# Reviewing a nanobody interface with a DUF4440 protein

A glutamate projected from a helix in the middle of the site, its charge set between a leucine and a methionine. It belonged to the target, a DUF4440 domain-containing protein from Alphaproteobacteria, possibly represented here by a single domain.

Target sequence: MSVDIRPAILEMEQRRCAAMLSNDTRMLEQLLDTRLRFHHATGAVDDKPAYLTKMAAGRIAYVSISWTEEVVTELGKDAAVLTGRMATNVRVDGTEKHLDNRVCEVWSAQSGTWQLVVFQSTPVIQA

Starting nanobody: EVQLVESGGGLVQPGRSLTLSCAASGFTINNNVLGWYRQAPGKQRELVAAIGFAYTNYADSVKGRFTISRDNAKNSIYLQMNSLRPEDTALYYCAAVNIITLKEYWGQGTQVTVSS

Predicted complex (target, then binder):
Amino acid sequence: MSVDIRPAILEMEQRRCAAMLSNDTRMLEQLLDTRLRFHHATGAVDDKPAYLTKMAAGRIAYVSISWTEEVVTELGKDAAVLTGRMATNVRVDGTEKHLDNRVCEVWSAQSGTWQLVVFQSTPVIQA
Amino acid sequence: EVQLVESGGGLVQPGRSLTLSCAASGFTINNNVLGWYRQAPGKQRELVAAIGFAYTNYADSVKGRFTISRDNAKNSIYLQMNSLRPEDTALYYCAAVNIITLKEYWGQGTQVTVSS
């Protein structure tokens, strides 16, 4: 009898969002898999060192993050996909931006803890 | 000597309420996602409700009727079950997963029977 991992994935995502909001790069290092591929809405892709360097430099400062439409799909005991809608207010080099994206995240427990392997976002186009 | 111990089950009429309790011993629940699961005879076990630090999740069938809560000082979680229906009849289990080590802990279950 296995514990449902969906609540654990949602908790880990909440911790990732809190770390983004507080610019806690030590926590982000623990939450990100060494295989990370972070696909920004612009089409730019960061690996783990590149992503952490940008956060540590303060070039991106998240102001608010809200999640809706969360769905967790279990891929066995040690992998899961989280999808949903992520709205952020972010300051990039002093300029505030509002992002509204549908996101796809792949999480893995193969390292012995849940870590984010892939982040992919697609901007929601307003009608 | 890790244990999760459920209590509060019983026989109750439809429309009434019960509160289930789950006390953890041998570990602190701080780094755990905890939850309530249920299994009716001949059915697969299903999630009822789960609770982390800032997040709760409910099965659609219980939303608005059941409320999960945690008390870290008492090392316990609770399930308030209101407006009980015969289909809520099941063996209810408390469970935890440590989000750092991924270890799972399960209680032995407490029976809830909703019947006239």

All structures and outcomes described here were predicted by a model, and none was measured. Numbering runs sequentially along each chain and follows no antibody scheme.

That glutamate, Glu11, shared its helix with Pro7, Leu10, Met12, Gln14 and Arg15. The site also took in the target's N-terminal tail around Val3 and a loop containing Gly112 and Thr113. Each candidate was built from, and compared with, the best design so far, called the template. Substitutions were always in the binder.

## CDR3 and the target's tail

The first candidate changed alanine 95 to valine at the base of CDR3, where the alanine only grazed target Val3. It came out behind in the prediction. No reliable pose emerged, so the idea that a branched side chain crowded this spot remained an inference.

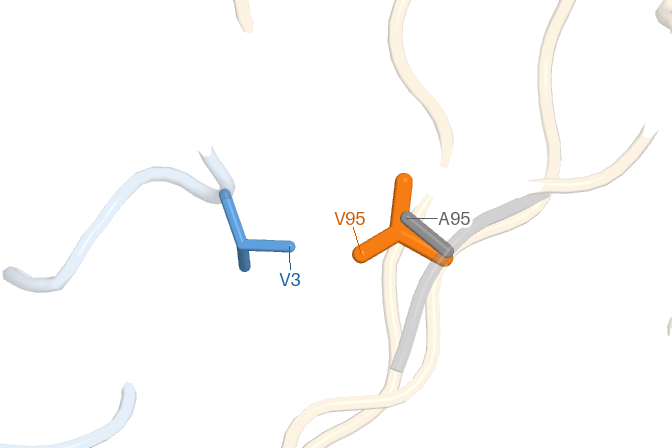
Alanine 95 (gray) to valine (orange) near target Val3 (blue), with the variant laid onto the earlier design's pose. Throughout, dashed lines are the polar contacts of just the one model drawn; only those that persist from model to model count as bonds in the text.

## The loops along the helix

Valine 33 to isoleucine was paired with isoleucine 99 to leucine. Val33, in CDR1, had rested on target Pro7 and Ala8, and Ile99, in CDR3, on target Glu11, Met12 and Arg15. The pair underperformed in silico. Although both substitutions were conservative, the model could not place the binder with confidence, and neither could be blamed individually.

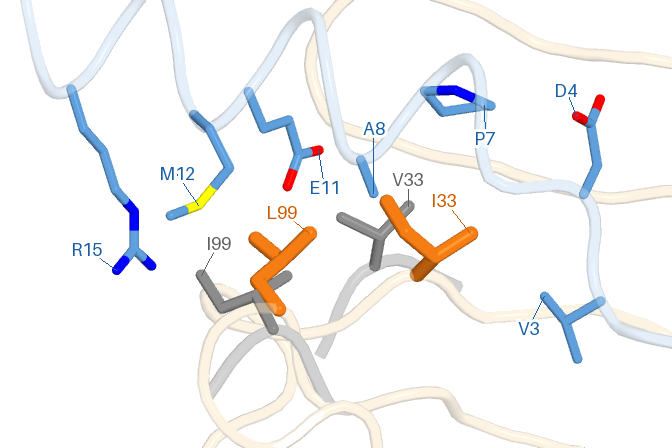
Valine 33 to isoleucine and isoleucine 99 to leucine, with target Pro7, Ala8, Glu11, Met12 and Arg15.

In CDR2, glycine 52 to asparagine came with tyrosine 55 to leucine. The glycine had brushed target Glu11, while the tyrosine lay against target Leu10. By the model, this candidate was less likely to bind. Its pose was uncertain. Position 52 may have had little room for a side chain, but that substitution was not tested alone.

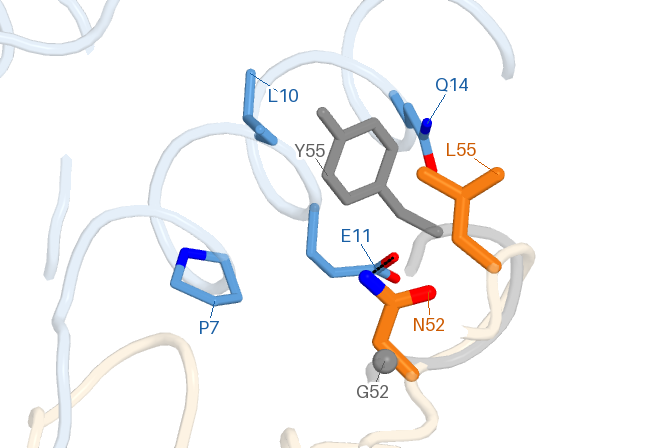
Glycine 52 to asparagine and tyrosine 55 to leucine, beside target Pro7, Leu10, Glu11 and Gln14.

Isoleucine 99 to histidine replaced the side chain lying across target Glu11, Met12 and Arg15. The result was inferior by the score, with no dependable pose. A polar ring probably made a poorer partner for the methionine and the hydrocarbon stems of its charged neighbours.

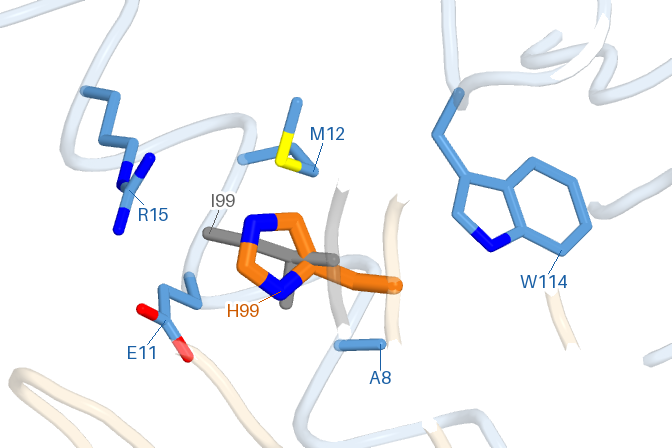
Isoleucine 99 to histidine, among target Ala8, Glu11, Met12, Arg15 and Trp114.

## CDR3 from base to tip

Alanine 95 to lysine and alanine 96 to leucine enlarged two residues that had scarcely reached target Val3. The candidate fell behind in the prediction, leaving the starting design as the template. No trustworthy contacts were available, though added bulk or charge could have disturbed the base of the loop.

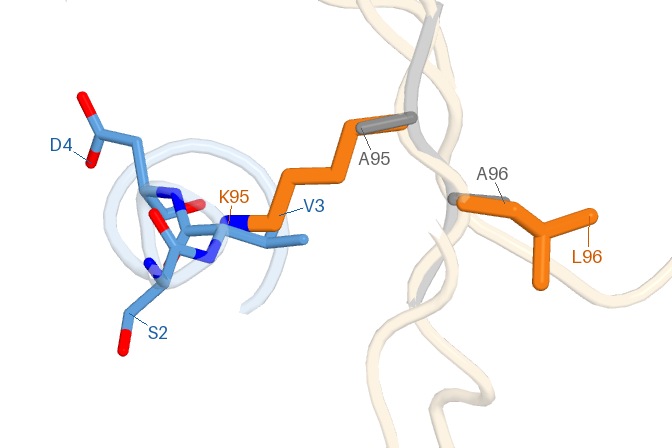
Alanine 95 to lysine and alanine 96 to leucine, laid onto the earlier design's pose near target Ser2, Val3 and Asp4.

Isoleucine 100 to glutamine altered a residue that skimmed target Gly112 and Thr113. The two designs were about level by the score. Glutamine made the same marginal contact, suggesting that the hydrophobic isoleucine had contributed little, and the template was kept.

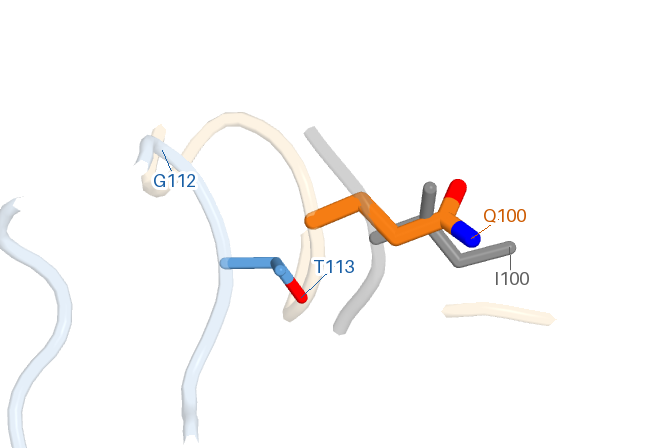
Isoleucine 100 to glutamine, next to target Gly112 and Thr113.

At the same lightly engaged position, the next candidate changed isoleucine 100 to phenylalanine. It outperformed the template in silico and replaced it. The backbone of Phe100 formed a hydrogen bond to target Thr113. Elsewhere, binder Leu47 reached target Pro7 and binder Tyr55 reached target Gln14, while binder Phe53 stopped packing against target Glu11. The ring may have settled the loop in a way that neither isoleucine nor glutamine could.

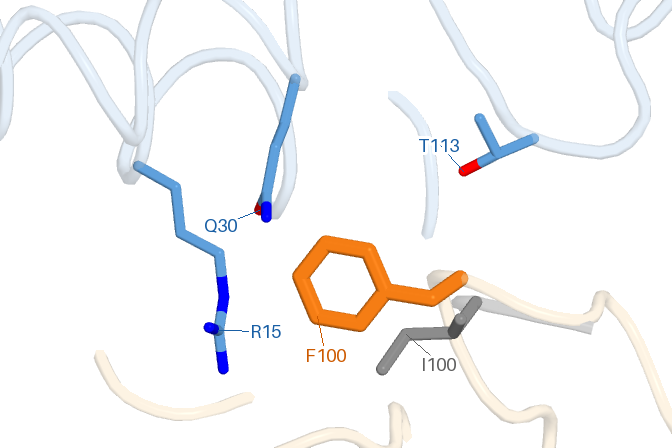
Isoleucine 100 to phenylalanine, with target Arg15, Gln30 and Thr113.

## The middle of the helix

Tyrosine 55 to leucine was combined with isoleucine 99 to tryptophan. The tyrosine had covered target Leu10 and Gln14. The isoleucine had touched target Met12 and Arg15, with its backbone bonded to target Thr113. This combination was inferior by the score.

Leu55 kept target Leu10, and the binder backbone at positions 54 and 55 gained hydrogen bonds to target Glu11. Trp99, however, retained only target Met12, and binder Val33 lost target Pro7. The bulky indole was a plausible cause, though not an isolated one.

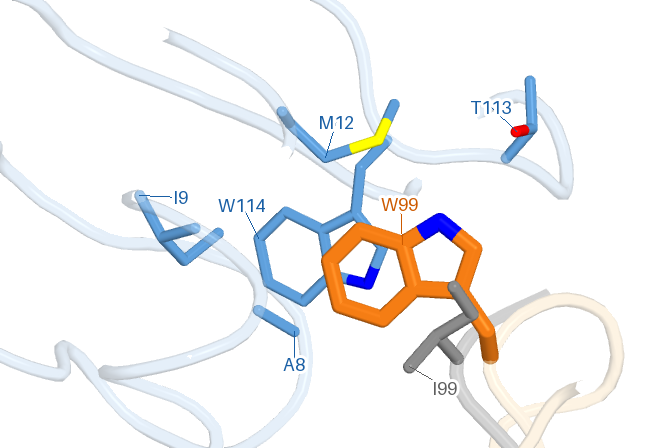
Isoleucine 99 to tryptophan near target Ala8, Met12, Thr113 and Trp114, with the old binder laid onto the new pose.

Tyrosine 55 to threonine, made alone, removed the ring from target Leu10 and Gln14. The candidate came out far ahead in the prediction and became the template. Thr55 hydrogen-bonded to target Glu11 through both backbone and side chain while staying against target Gln14. Binder Ala54 added its own backbone bond to that glutamate and also met the glutamine. A small residue with a hydroxyl probably let CDR2 approach closely enough to surround the carboxylate with donors.

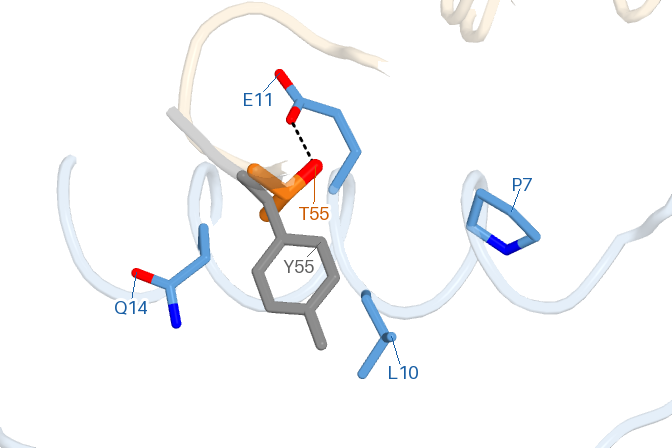
Tyrosine 55 to threonine, facing target Pro7, Leu10, Glu11 and Gln14.

## The flanks of the site

Alanine 95 to tyrosine accompanied phenylalanine 100 to leucine. The alanine still hardly met target Val3, whereas the phenylalanine now leaned on target Met27 and kept its backbone bond to target Thr113. By the model, this candidate was far less likely to bind.

Tyr95 packed against target Val3, but binder Tyr37 and Val97 lost that residue, and binder Glu104 lost target Ser2. Leu100 only grazed target Gly112 and Thr113. The tyrosine seemed to displace the tail's existing partners while the leucine gave up the ring's contacts, and either could have mattered.

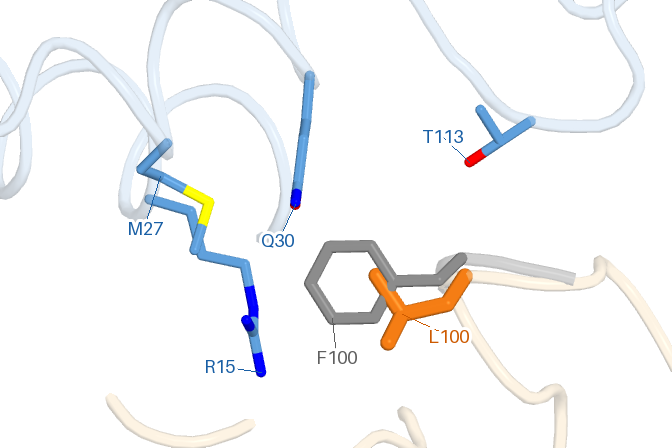
Phenylalanine 100 to leucine, with target Arg15, Met27, Gln30 and Thr113.

## The charged residues of the helix

Another candidate joined alanine 54 to serine with isoleucine 99 to tryptophan. Ala54 had touched target Gln14 and bonded through its backbone to target Glu11. Ile99 had spanned target Glu11, Met12 and Arg15, with a backbone bond to target Thr113. In silico, the pair underperformed by a wide margin.

Ser54 added a side-chain bond to target Glu11 but left target Gln14, and Trp99 preserved the isoleucine's contacts. Binder Val33 gained target Ala8, yet binder Phe100 lost its bond to target Thr113 and binder Leu102 lost its packing there. Accommodating tryptophan may have shifted CDR3, although the serine could not be excluded.

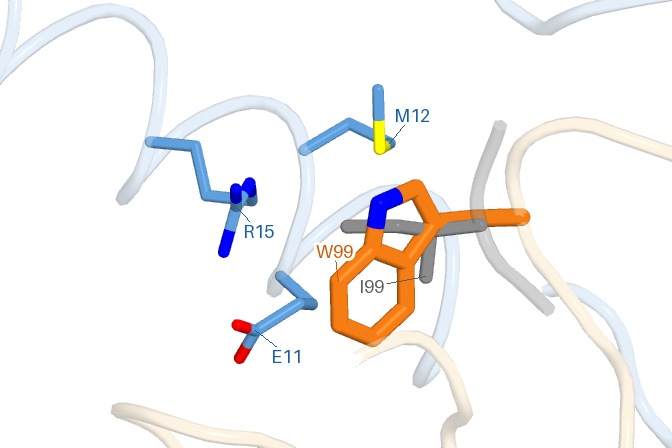
Isoleucine 99 to tryptophan, against target Glu11, Met12 and Arg15.

Asparagine 31 to aspartate was made together with asparagine 57 to tyrosine. Asn31 had hydrogen-bonded to target Arg15, and Asn57 had sat against target Pro7. The candidate was superior by the score, and both substitutions entered the template. Asp31 formed a salt bridge with the arginine, while Tyr57 kept the proline contact and added a hydrogen bond to target Arg6. Binder Leu102 lost target Trp114. Charge pairing and the tyrosine's longer reach were both reasonable explanations, but their shares were unresolved.

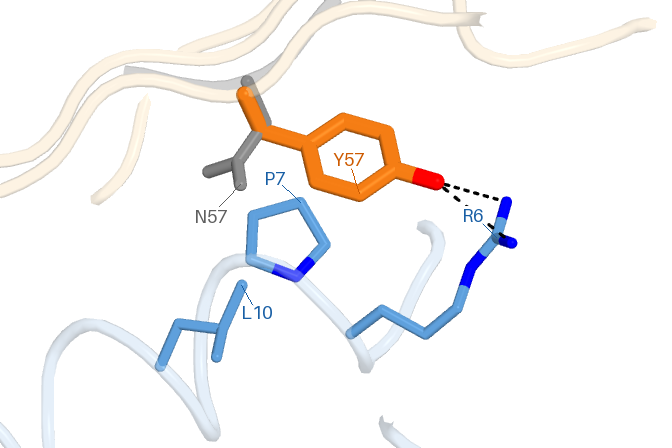
Asparagine 57 to tyrosine, beside target Arg6, Pro7 and Leu10.

Threonine 55 to asparagine exchanged a residue that touched target Leu10 and Gln14 and held target Glu11 by backbone and side chain. The prediction put it behind the template. Asn55 bonded to the backbone of target Leu10 and stayed against target Gln14, but binder positions 54 and 55 both lost their bonds to the glutamate. Polarity alone was apparently insufficient without threonine's geometry.

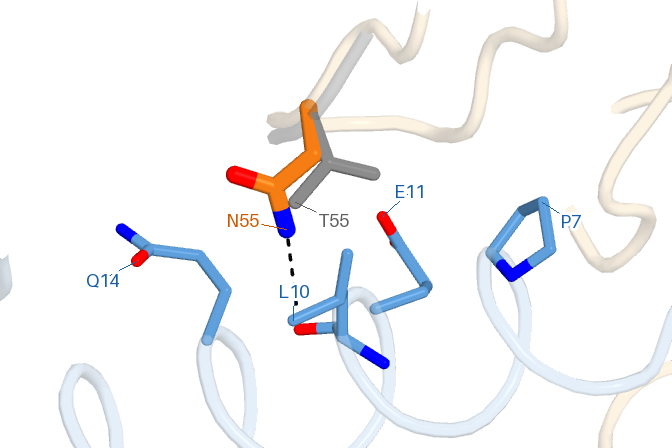
Threonine 55 to asparagine, with target Pro7, Leu10, Glu11 and Gln14.

Glycine 52 to lysine and threonine 55 to glutamate put opposite charges into CDR2. The glycine had been just within reach of target Glu11, to which the threonine bonded while touching target Leu10 and Gln14. This candidate was far inferior by the score and had no convincing pose. Crowding by the lysine or repulsion between the glutamates might have been responsible.

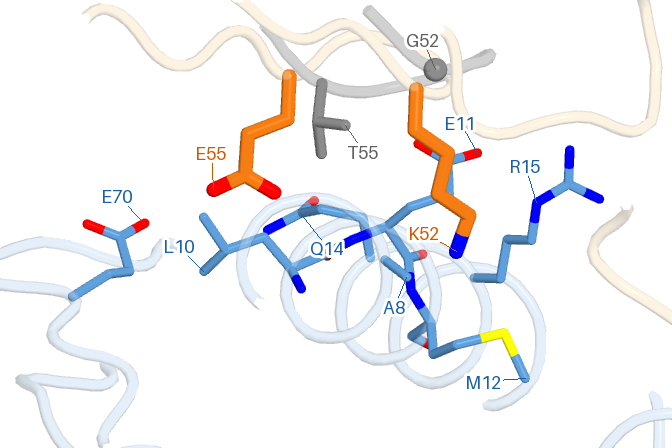
Glycine 52 to lysine and threonine 55 to glutamate, laid onto the earlier design's pose near target Leu10, Glu11, Gln14 and Arg15.

Phenylalanine 53 to glutamate was paired with isoleucine 99 to leucine. Phe53 had offered a backbone bond to target Glu11. Ile99 had rested on target Met12 and Arg15, its backbone bonded to target Thr113. The candidate was more likely to bind, by the model, and became the template.

Glu53 kept the backbone bond, and Leu99 added target Ala8 to the existing contacts. Leucine's shape may have fitted better here, while the contacts revealed no role for the new charge. Leucine had also appeared in the losing pair with Ile33, so its value could not be separated from its context.

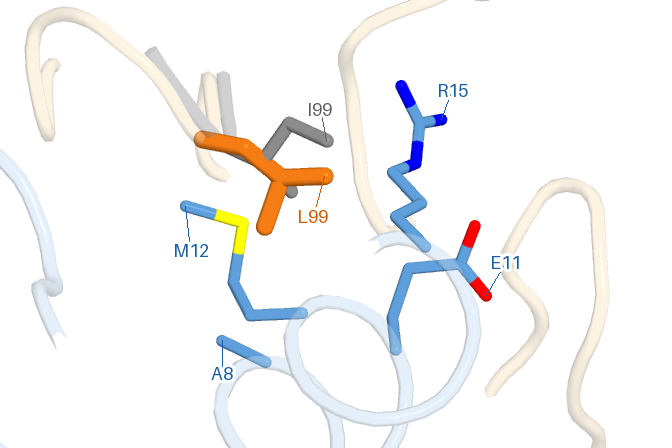
Isoleucine 99 to leucine, among target Ala8, Glu11, Met12 and Arg15.

## The whole interface

That candidate was the best overall and came out far ahead of the starting design in the prediction. Its substituted residues were Asp31, Glu53, Thr55, Tyr57, Leu99 and Phe100.

Final nanobody: EVQLVESGGGLVQPGRSLTLSCAASGFTINDNVLGWYRQAPGKQRELVAAIGEATTYYADSVKGRFTISRDNAKNSIYLQMNSLRPEDTALYYCAAVNLFTLKEYWGQGTQVTVSS

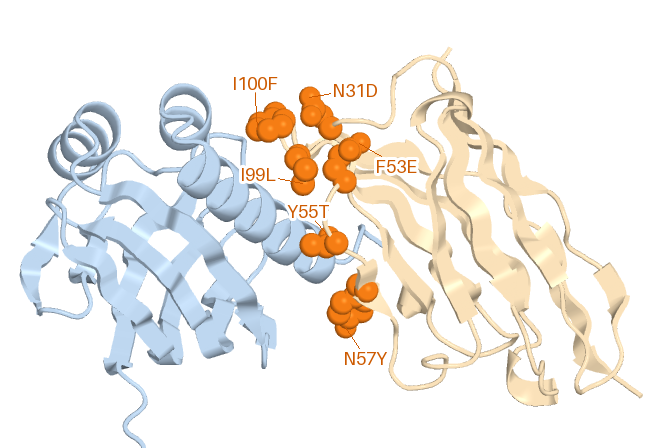
The final complex, with the target pale blue, the binder pale orange and side chains that differ from the start as orange spheres.

The predictions favored a binder that presented the backbone of positions 53 to 55 to target Glu11, with threonine at 55 giving the largest gain from a single substitution. Along the helix, they favored an aspartate at 31 facing target Arg15 together with a tyrosine at 57 facing target Arg6 and Pro7. In CDR3, they preferred an aliphatic side chain at 99 against target Met12 and phenylalanine at 100 beside target Thr113. Binder Tyr37, Val97, Glu104 and Trp106 held the target's tail around Val3 and were never varied.

The model disfavored valine at 95, histidine at 99 and asparagine in place of Thr55. Other enlargements at binder positions 33, 52, 54, 95 and 96, glutamate at 55 and tryptophan at 99 also looked best avoided, although that evidence came only from paired substitutions.